# Substitutions in a minibinder against a Peptococcus TIR domain-containing protein

The target was a TIR domain-containing protein from Peptococcus, possibly a single domain of it. Its site was largely helical, mixing hydrophobic and polar side chains, and the 63-residue minibinder met it mainly with two helices. All structures and binding outcomes were computational predictions, not measurements.

Target sequence: MILLYKPAVGEERDLALAFLSRVKLAHRVLPDEAAGHTLGALMDGAEGDSGLAAEASAIIFSDDFTEEDVRRILDLIMETGLRFQVPILLTADNRDRRLADILEEITSQQAFIGALAHLQQLIDAVGRLNEKDYDPDKWSELKIAIADANDTLADLVGEDAEAAARARDEIVPRRDALAKSMERLLSYRGPNQ

Starting binder: MYYIEKFRRILRKLYSEIRRLKKKGGDSGTSENLEILEIILKAVLKFLFKNYPKEYIKVIKEL

Predicted structure:
């Protein structure tokens, strides 16, 4: 069984549903207010009577699929143009979890890891810049934003669990601040430009 | 899993850039960048081990 939560309406969805029907993969589109049910209950036929909706889209595979099956089927669905934010494989460990709780956790994790990847890209980009080519005040702002991000990263990997938890929540804002500082720097190149 | 491939890509890029900067060596800008990238690597590994320990083992063996 494949459950589709908030598949974006359009041709891509129609193609993906036709594909699933053609290859005889059992599937069901969930109502928006299904997110209050557990994954197990949804696989057993629960629908919109949970009264809870989530913002993210998901595709949920029953526990008879392997990880390889999931990857292959997702690749074929993505060829139609249809995208999901959260692919889920049902397991004994996640069966009793509510869809809404899984979606919030996974999207928060995706945002956190995306911010770390973006910080890496920004640090790499800064390493290719020469301070003398840029406005000194904007360069100083960039250095402050880098120092702030580095301090948050240090807390994140440190031994103080409370400081690490606060740092976890600050990574996305620190990435945003560094990205904006870079944008300002590159927009106001110094007199040597 | 789909987001495990995102972890693999991030880690491979981090290791590659860290190795490049270590070979380049020497200047203070390189040393600052290297220090920050190593902390980012630790953060990604800590997160992966805490939340996805089975996937952590798979990914580390590939690197």
């Amino acid at each position: 069984m494949i459950l589709l939560y908030k598949p974006a309406v359009g041709e891509e969805r129609d193609l993906a549903l036709a594909f699933l029907s053609r290859v005889k993969l059992a599937h069901r589109v969930l109502p928006d207010e299904a997110a209050g049910h557990t994954l197990g209950a949804l696989m057993d036929g629960a629908e919109g009577d949970s009264g809870l909706a989530a913002e993210a889209s998901a595709i949920i595979f029953s526990d008879d699929f392997t990880e390889e099956d999931v990857r292959r089927i997702l690749d074929l669905i993505m060829e139609t143009g249809l995208r999901f934010q959260v692919p889920i494989l049902l397991t004994a460990d996640n069966r009793d979890r509510r869809l809404a709780d899984i979606l919030e956790e996974i999207t928060s994790q995706q945002a956190f890891i995306g911010a770390l990847a973006h910080l890496q890209q920004l640090i790499d980009a800064v390493g290719r810049l020469n301070e003398k080519d840029y406005d000194p005040d904007k360069w100083s702002e960039l250095k402050i934003a880098i120092a702030d991000a580095n301090d948050t990263l240090a807390d994140l990997v440190g031994e103080d669990a409370e400081a690490a938890a606060r740092a976890r929540d600050e990574i996305v804002p620190r990435r945003d601040a560094l990205a904006k500082s870079m944008e300002r720097l590159l927009s106001y190149r110094g007199p040597n430009q | 899993m789909y987001y495990i491939e995102k972890f693999r890509r991030i880690l491979r890029k981090l290791y590659s850039e860290i190795r490049r900067l270590k070979k380049k060596g020497g200047d203070s800008g390189t040393s600052e960048n290297l220090e920050i990238l190593e902390i980012i690597l630790k953060a990604v590994l800590k997160f992966l081990f805490k939340n996805y320990p089975k996937e952590y083992i798979k990914v580390i063996k590939e690197l």

Each variant was compared with its parent, the best design up to that point. All substitutions were in the binder.

## 1. p.Ile40Val and p.Lys46Tyr

In helix 2, Ile40 contacted target Leu119, Gln120 and Leu153, while Lys46 hydrogen-bonded to the target backbone at Leu156 and Gly158. Introduced together, the substitutions were a large predicted setback for binding. No reliable pose emerged. Reduced hydrophobic packing or the loss of lysine's hydrogen bonds could have been responsible.

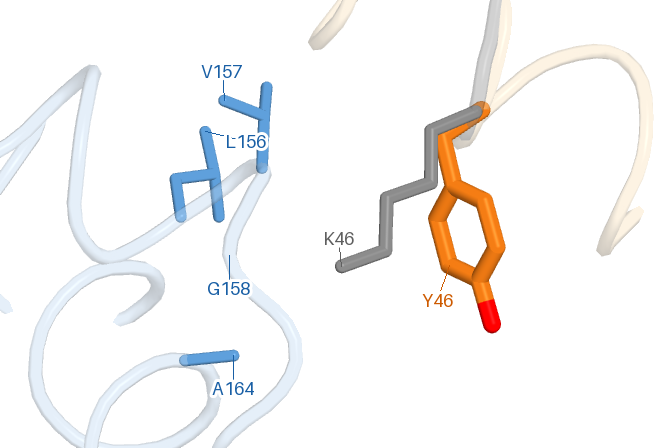
p.Lys46Tyr laid onto the parent's pose near target Leu156, Val157 and Gly158, with the old side chain gray, the new one orange and target residues blue. Here and below, any dashes link polar atoms that lie close in one sampled model; the text follows the consensus of the predictions, so the two can differ.

## 2. p.Lys13Ser and p.Asn33Arg

Lys13 in helix 1 grazed target Gln120 and Gln121, and Asn33 in helix 2 contacted target Ile123. The variant was predicted to outbind the starting design and became the parent. Ser13 hydrogen-bonded to target Gln120, and Arg33 reached target Gly127 as well as Ile123, although binder Ile40 lost target Gln120. Either the polar pairing or arginine's longer reach may have helped.

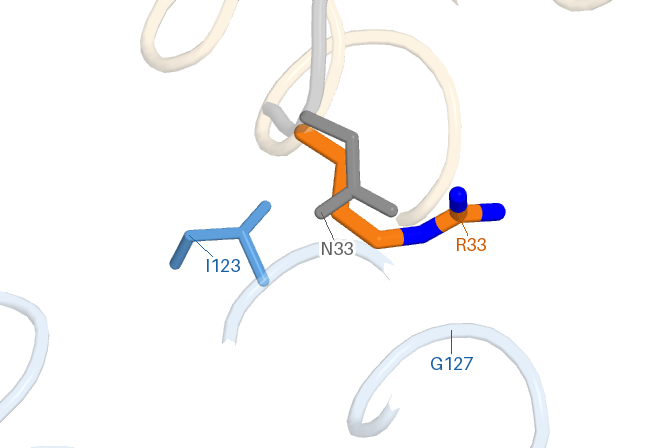
p.Asn33Arg beside target Ile123 and Gly127.

## 3. p.Leu14Phe and p.Lys42Tyr

Leu14 in helix 1 lay against target Gln120, and Lys42 in helix 2 against target Val157. Predicted affinity decreased sharply. The variant could not be placed reliably, perhaps because one or both aromatic rings fitted poorly.

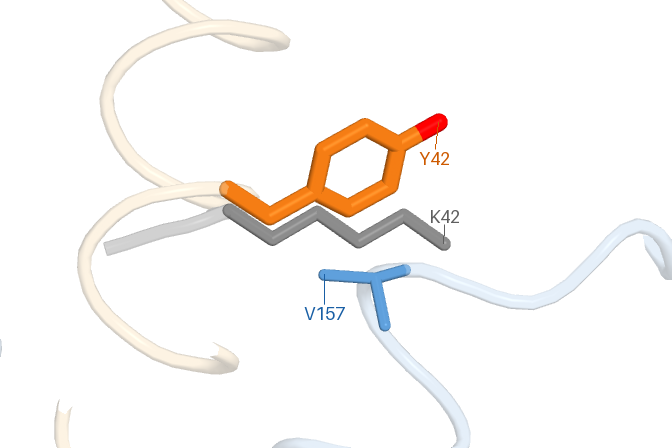
p.Lys42Tyr beside target Val157.

## 4. p.Glu32Gln and p.Leu37His

In the parent's helix 2, Glu32 had no stable target contact, while Leu37 touched target Gln120 and Ile123. The modelled effect appeared neutral, and the parent was kept. Gln32 also lacked a stable partner. His37 retained target Gln120 and hydrogen-bonded to target Asp124, while binder Arg33 exchanged its contact with target Ile123 for a salt bridge to Asp124. New polar interactions may have offset lost hydrophobic ones.

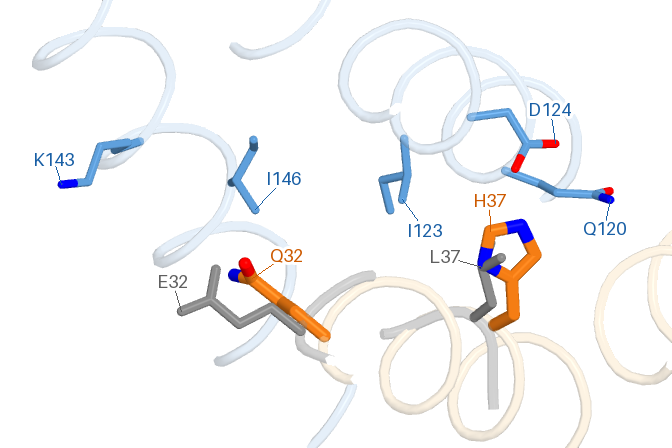
p.Leu37His and p.Glu32Gln with target Gln120, Ile123, Asp124, Lys143 and Ile146.

## 5. p.Ile39Lys

Ile39 in helix 2 rested on target Leu153 and Val157. Computed affinity turned out much lower, and no dependable pose was found. Placing a charge against this hydrophobic surface probably carried a desolvation cost.

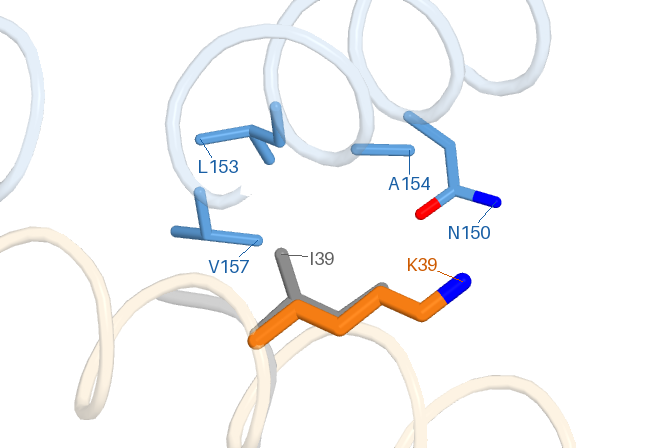
p.Ile39Lys laid onto the parent's pose near target Leu153 and Val157.

## 6. p.Phe47Ile

Phe47 in helix 2 contacted target Gln109, Phe112 and Ile113. The substitution was a major setback for predicted binding. Ile47 kept target Phe112 and Ile113 but lost Gln109, suggesting that hydrophobicity alone could not replace the shape and reach of the phenyl ring.

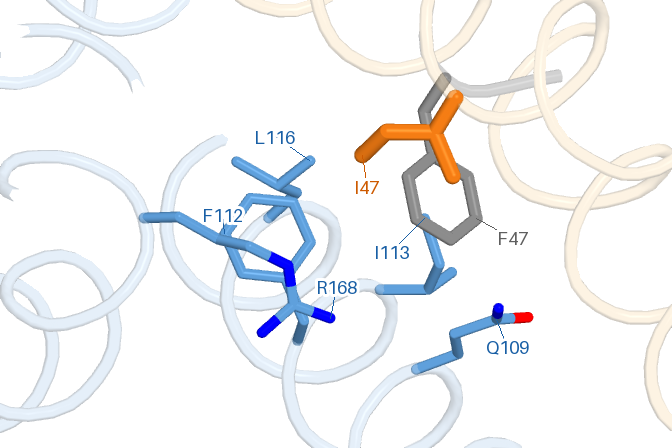
p.Phe47Ile among target Gln109, Phe112 and Ile113.

## 7. p.Met1Trp and p.Ile36Ser

Met1 in the N-terminal loop touched target Val70, and Ile36 in helix 2 touched target Ile123 and Asn150. The variant was predicted to underperform the parent. Trp1 added target Leu74, while Ser36 kept target Ile123 and hydrogen-bonded to Asn150. These contacts did not explain the decline, though serine's smaller nonpolar surface may have contributed.

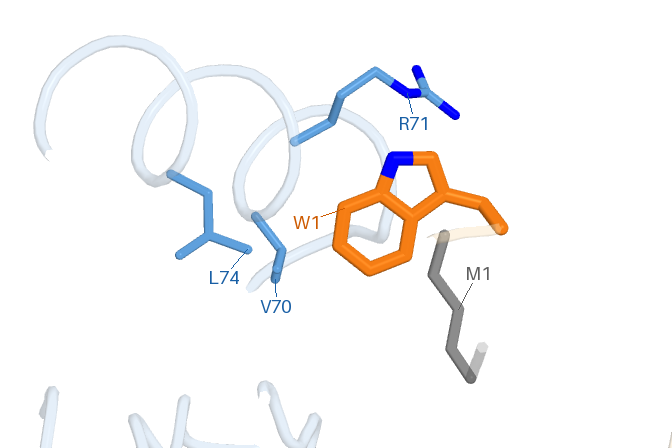
p.Met1Trp near target Val70, Arg71 and Leu74, with the parent laid onto the variant's pose.

## 8. p.Lys6Phe and p.Ile36Phe

Lys6 in helix 1 only brushed target Ile113, whereas Ile36 sat against target Ile123 and Asn150. Modelled affinity decreased greatly, with no reliable placement of the binder. A ring may have crowded the space at position 36, but the substitutions were not tested separately.

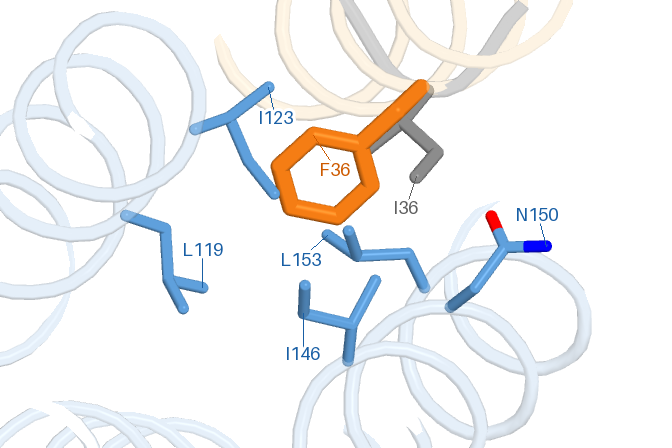
p.Ile36Phe laid onto the parent's pose near target Ile123, Ile146 and Asn150.

## 9. p.Tyr3Leu

Tyr3 in helix 1 had touched target Ile106 in the starting design but had no stable contact in the parent. In the predictions, the substitution appeared to boost binding greatly, and it was carried forward. Leu3 settled against target Gln109 and Gln110. The smaller aliphatic side chain probably fitted their nonpolar stems better than tyrosine had.

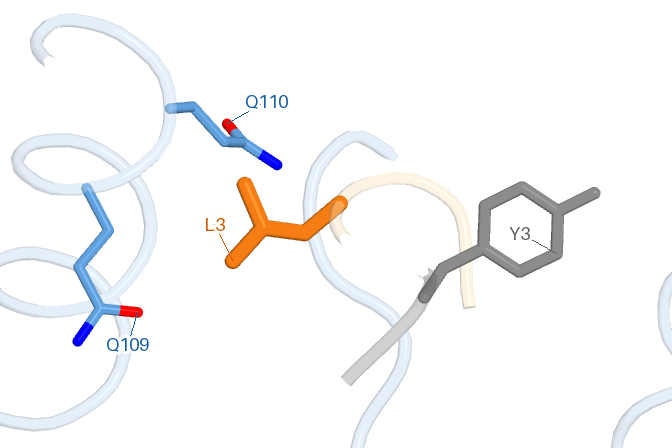
p.Tyr3Leu beside target Gln109 and Gln110, with the parent laid onto the variant's pose.

## 10. p.Tyr2Phe and p.Asn51Val

Tyr2 in the N-terminal loop contacted target Pro87, and Asn51 in helix 2 grazed target Gln109. Predicted affinity turned out higher, and both substitutions entered the parent. Phe2 engaged target Val70, Leu74 and Pro87, and Val51 rested on target Gln109. Added nonpolar packing at either position plausibly outweighed the costs: binder Lys46 and Tyr52 lost hydrogen bonds to target Gly158 and Gln109, respectively, and binder Arg8 approached the like-charged target Arg71.

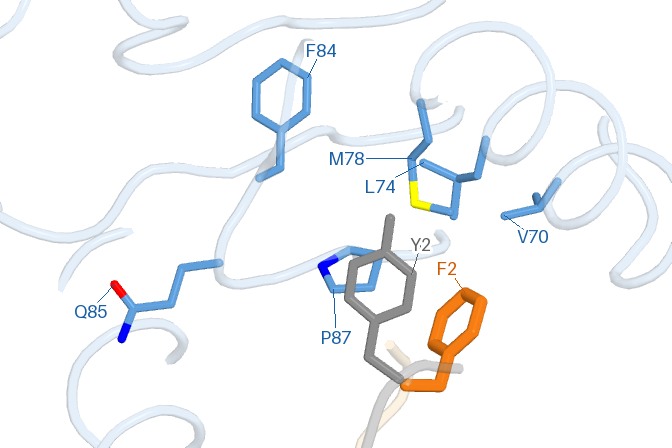
p.Tyr2Phe among target Val70, Leu74, Met78, Phe84 and Pro87.

## 11. p.Met1Lys and p.Phe47Gly

Met1 now skimmed target Pro87 and Gln110, while Phe47 still met target Gln109, Phe112 and Ile113. The pair was a severe setback for computed binding. The binder adopted a different pose, in which Lys1 had no stable contact and Gly47 only brushed target Ile123, Ile146 and Asn150. Removal of the ring was the likelier cause, given variant 6.

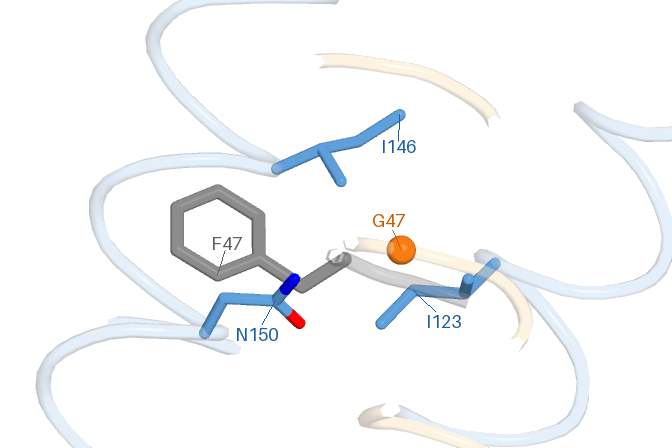
p.Phe47Gly near target Ile123, Ile146 and Asn150, with the parent laid onto the variant's pose.

## 12. p.Ser13Arg and p.Glu17Tyr

In helix 1, Ser13 hydrogen-bonded to target Gln120, and Glu17 lay against the like-charged target Asp124. The variant was predicted to fall far short of the parent and yielded no trustworthy pose. Any relief of charge repulsion may have been outweighed by added bulk or the loss of serine's hydrogen bonding.

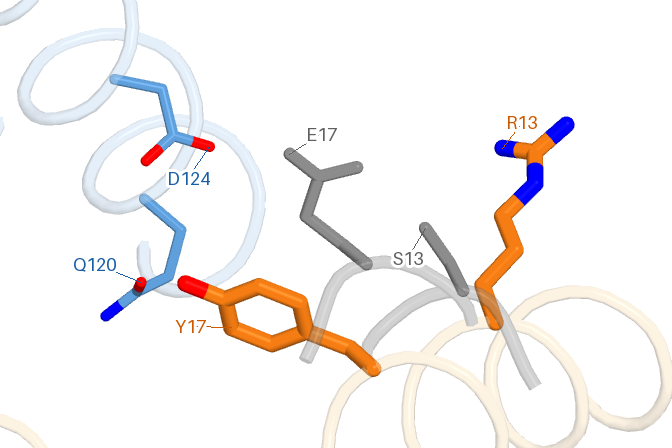
p.Glu17Tyr and p.Ser13Arg beside target Gln120 and Asp124.

## 13. p.Phe2Val

Phe2 occupied the target patch formed by Val70, Leu74 and Pro87. Expected affinity decreased. Val2 made no stable contact, presumably being too short to reach the patch. Binder Arg8 no longer lay close to target Arg71, but this evidently did not compensate.

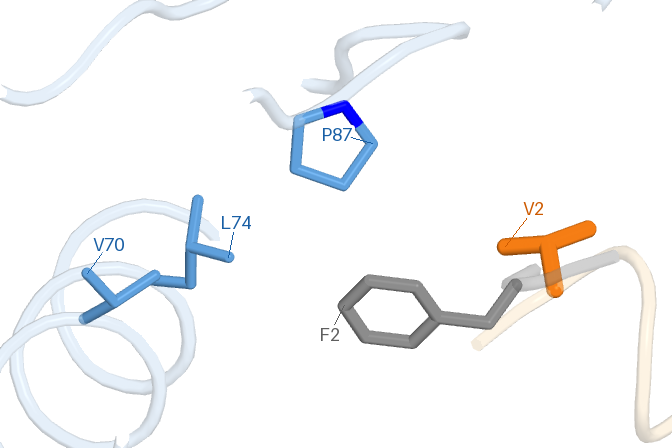
p.Phe2Val near target Val70, Leu74 and Pro87.

## 14. p.Lys42Leu

Lys42 lay against target Val157. The substitution appeared to compromise modelled binding severely, leaving no dependable pose. The contact alone did not explain this, since leucine would ordinarily suit valine. Lysine's charge or flexibility may have mattered, consistent with variant 3.

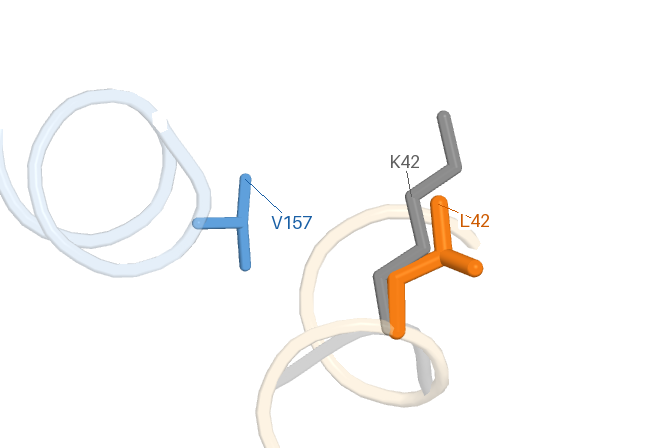
p.Lys42Leu laid onto the parent's pose beside target Val157.

## 15. p.Lys6Glu

Lys6 now contacted target Gln110. Predicted affinity turned out essentially unchanged, and the parent was retained. Glu6 only grazed target Ile113, suggesting that neither the Gln110 contact nor the sign of the charge mattered much here.

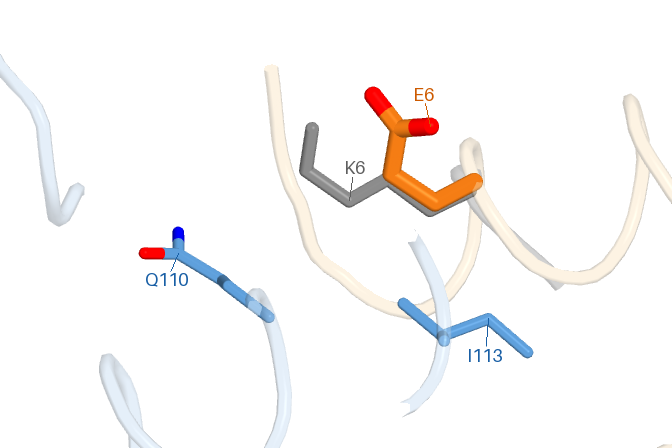
p.Lys6Glu near target Gln110 and Ile113.

## 16. p.Ile10Ser and p.Phe47Tyr

Ile10 in helix 1 contacted target Leu116 and Ala117, and Phe47 contacted target Gln109, Phe112 and Ile113. Together, the substitutions were a large setback for predicted binding. Ser10 merely brushed target Gln120, and Tyr47 retained only target Phe112. A hydroxyl at either position may have suited these largely nonpolar surroundings poorly.

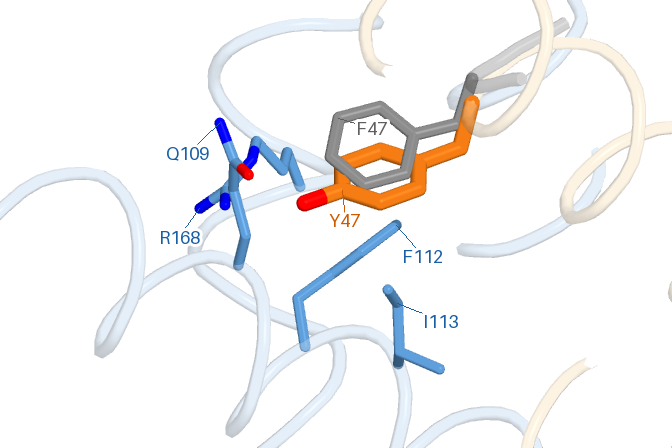
p.Phe47Tyr near target Gln109, Phe112, Ile113 and Arg168.

## Final design

Variant 10 was the best design, carrying p.Tyr2Phe, p.Tyr3Leu, p.Lys13Ser, p.Asn33Arg and p.Asn51Val. It was predicted to bind far better than the starting design, with a confidently modelled interface.

Final binder: MFLIEKFRRILRSLYSEIRRLKKKGGDSGTSERLEILEIILKAVLKFLFKVYPKEYIKVIKEL

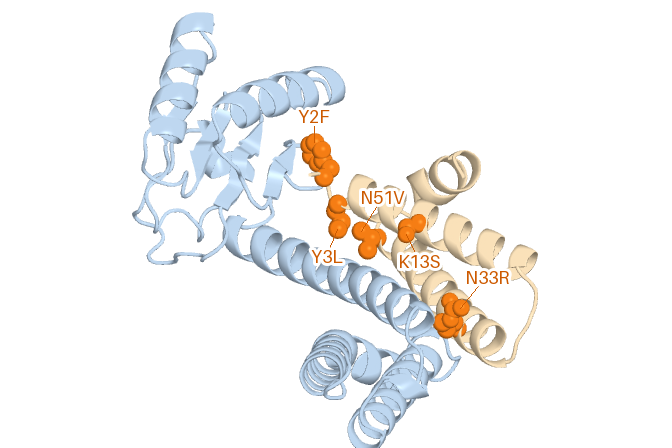
The final complex, with the target pale blue, the binder pale orange and side chains differing from the start as orange spheres.

## What the predictions favored

Single substitutions gave the clearest evidence. They favored binder Phe2 on target Val70, Leu74 and Pro87; Leu3 against target Gln109 and Gln110; hydrophobic Ile39 on target Leu153; Lys42 beside target Val157; and Phe47 across target Gln109, Phe112 and Ile113.

Paired substitutions gave less certain support for aliphatic binder residues at 10, 14, 36, 40 and 51, along the target surface running from Gln109 to Ile123 and across to Leu153. They were also consistent with a small hydrogen-bonding residue at 13 for target Gln120, a long side chain at 33 reaching target Gly127, and lysine at 46 for the target backbone at Leu156. Binder position 6 tolerated either charge, and Gln32 with His37 was roughly neutral.

The predictions argued against shrinking the rings at binder positions 2 and 47, putting a positive charge at 39, or replacing Lys42 with a hydrophobic residue. More tentatively, they disfavored new aromatic bulk along the helical contact face.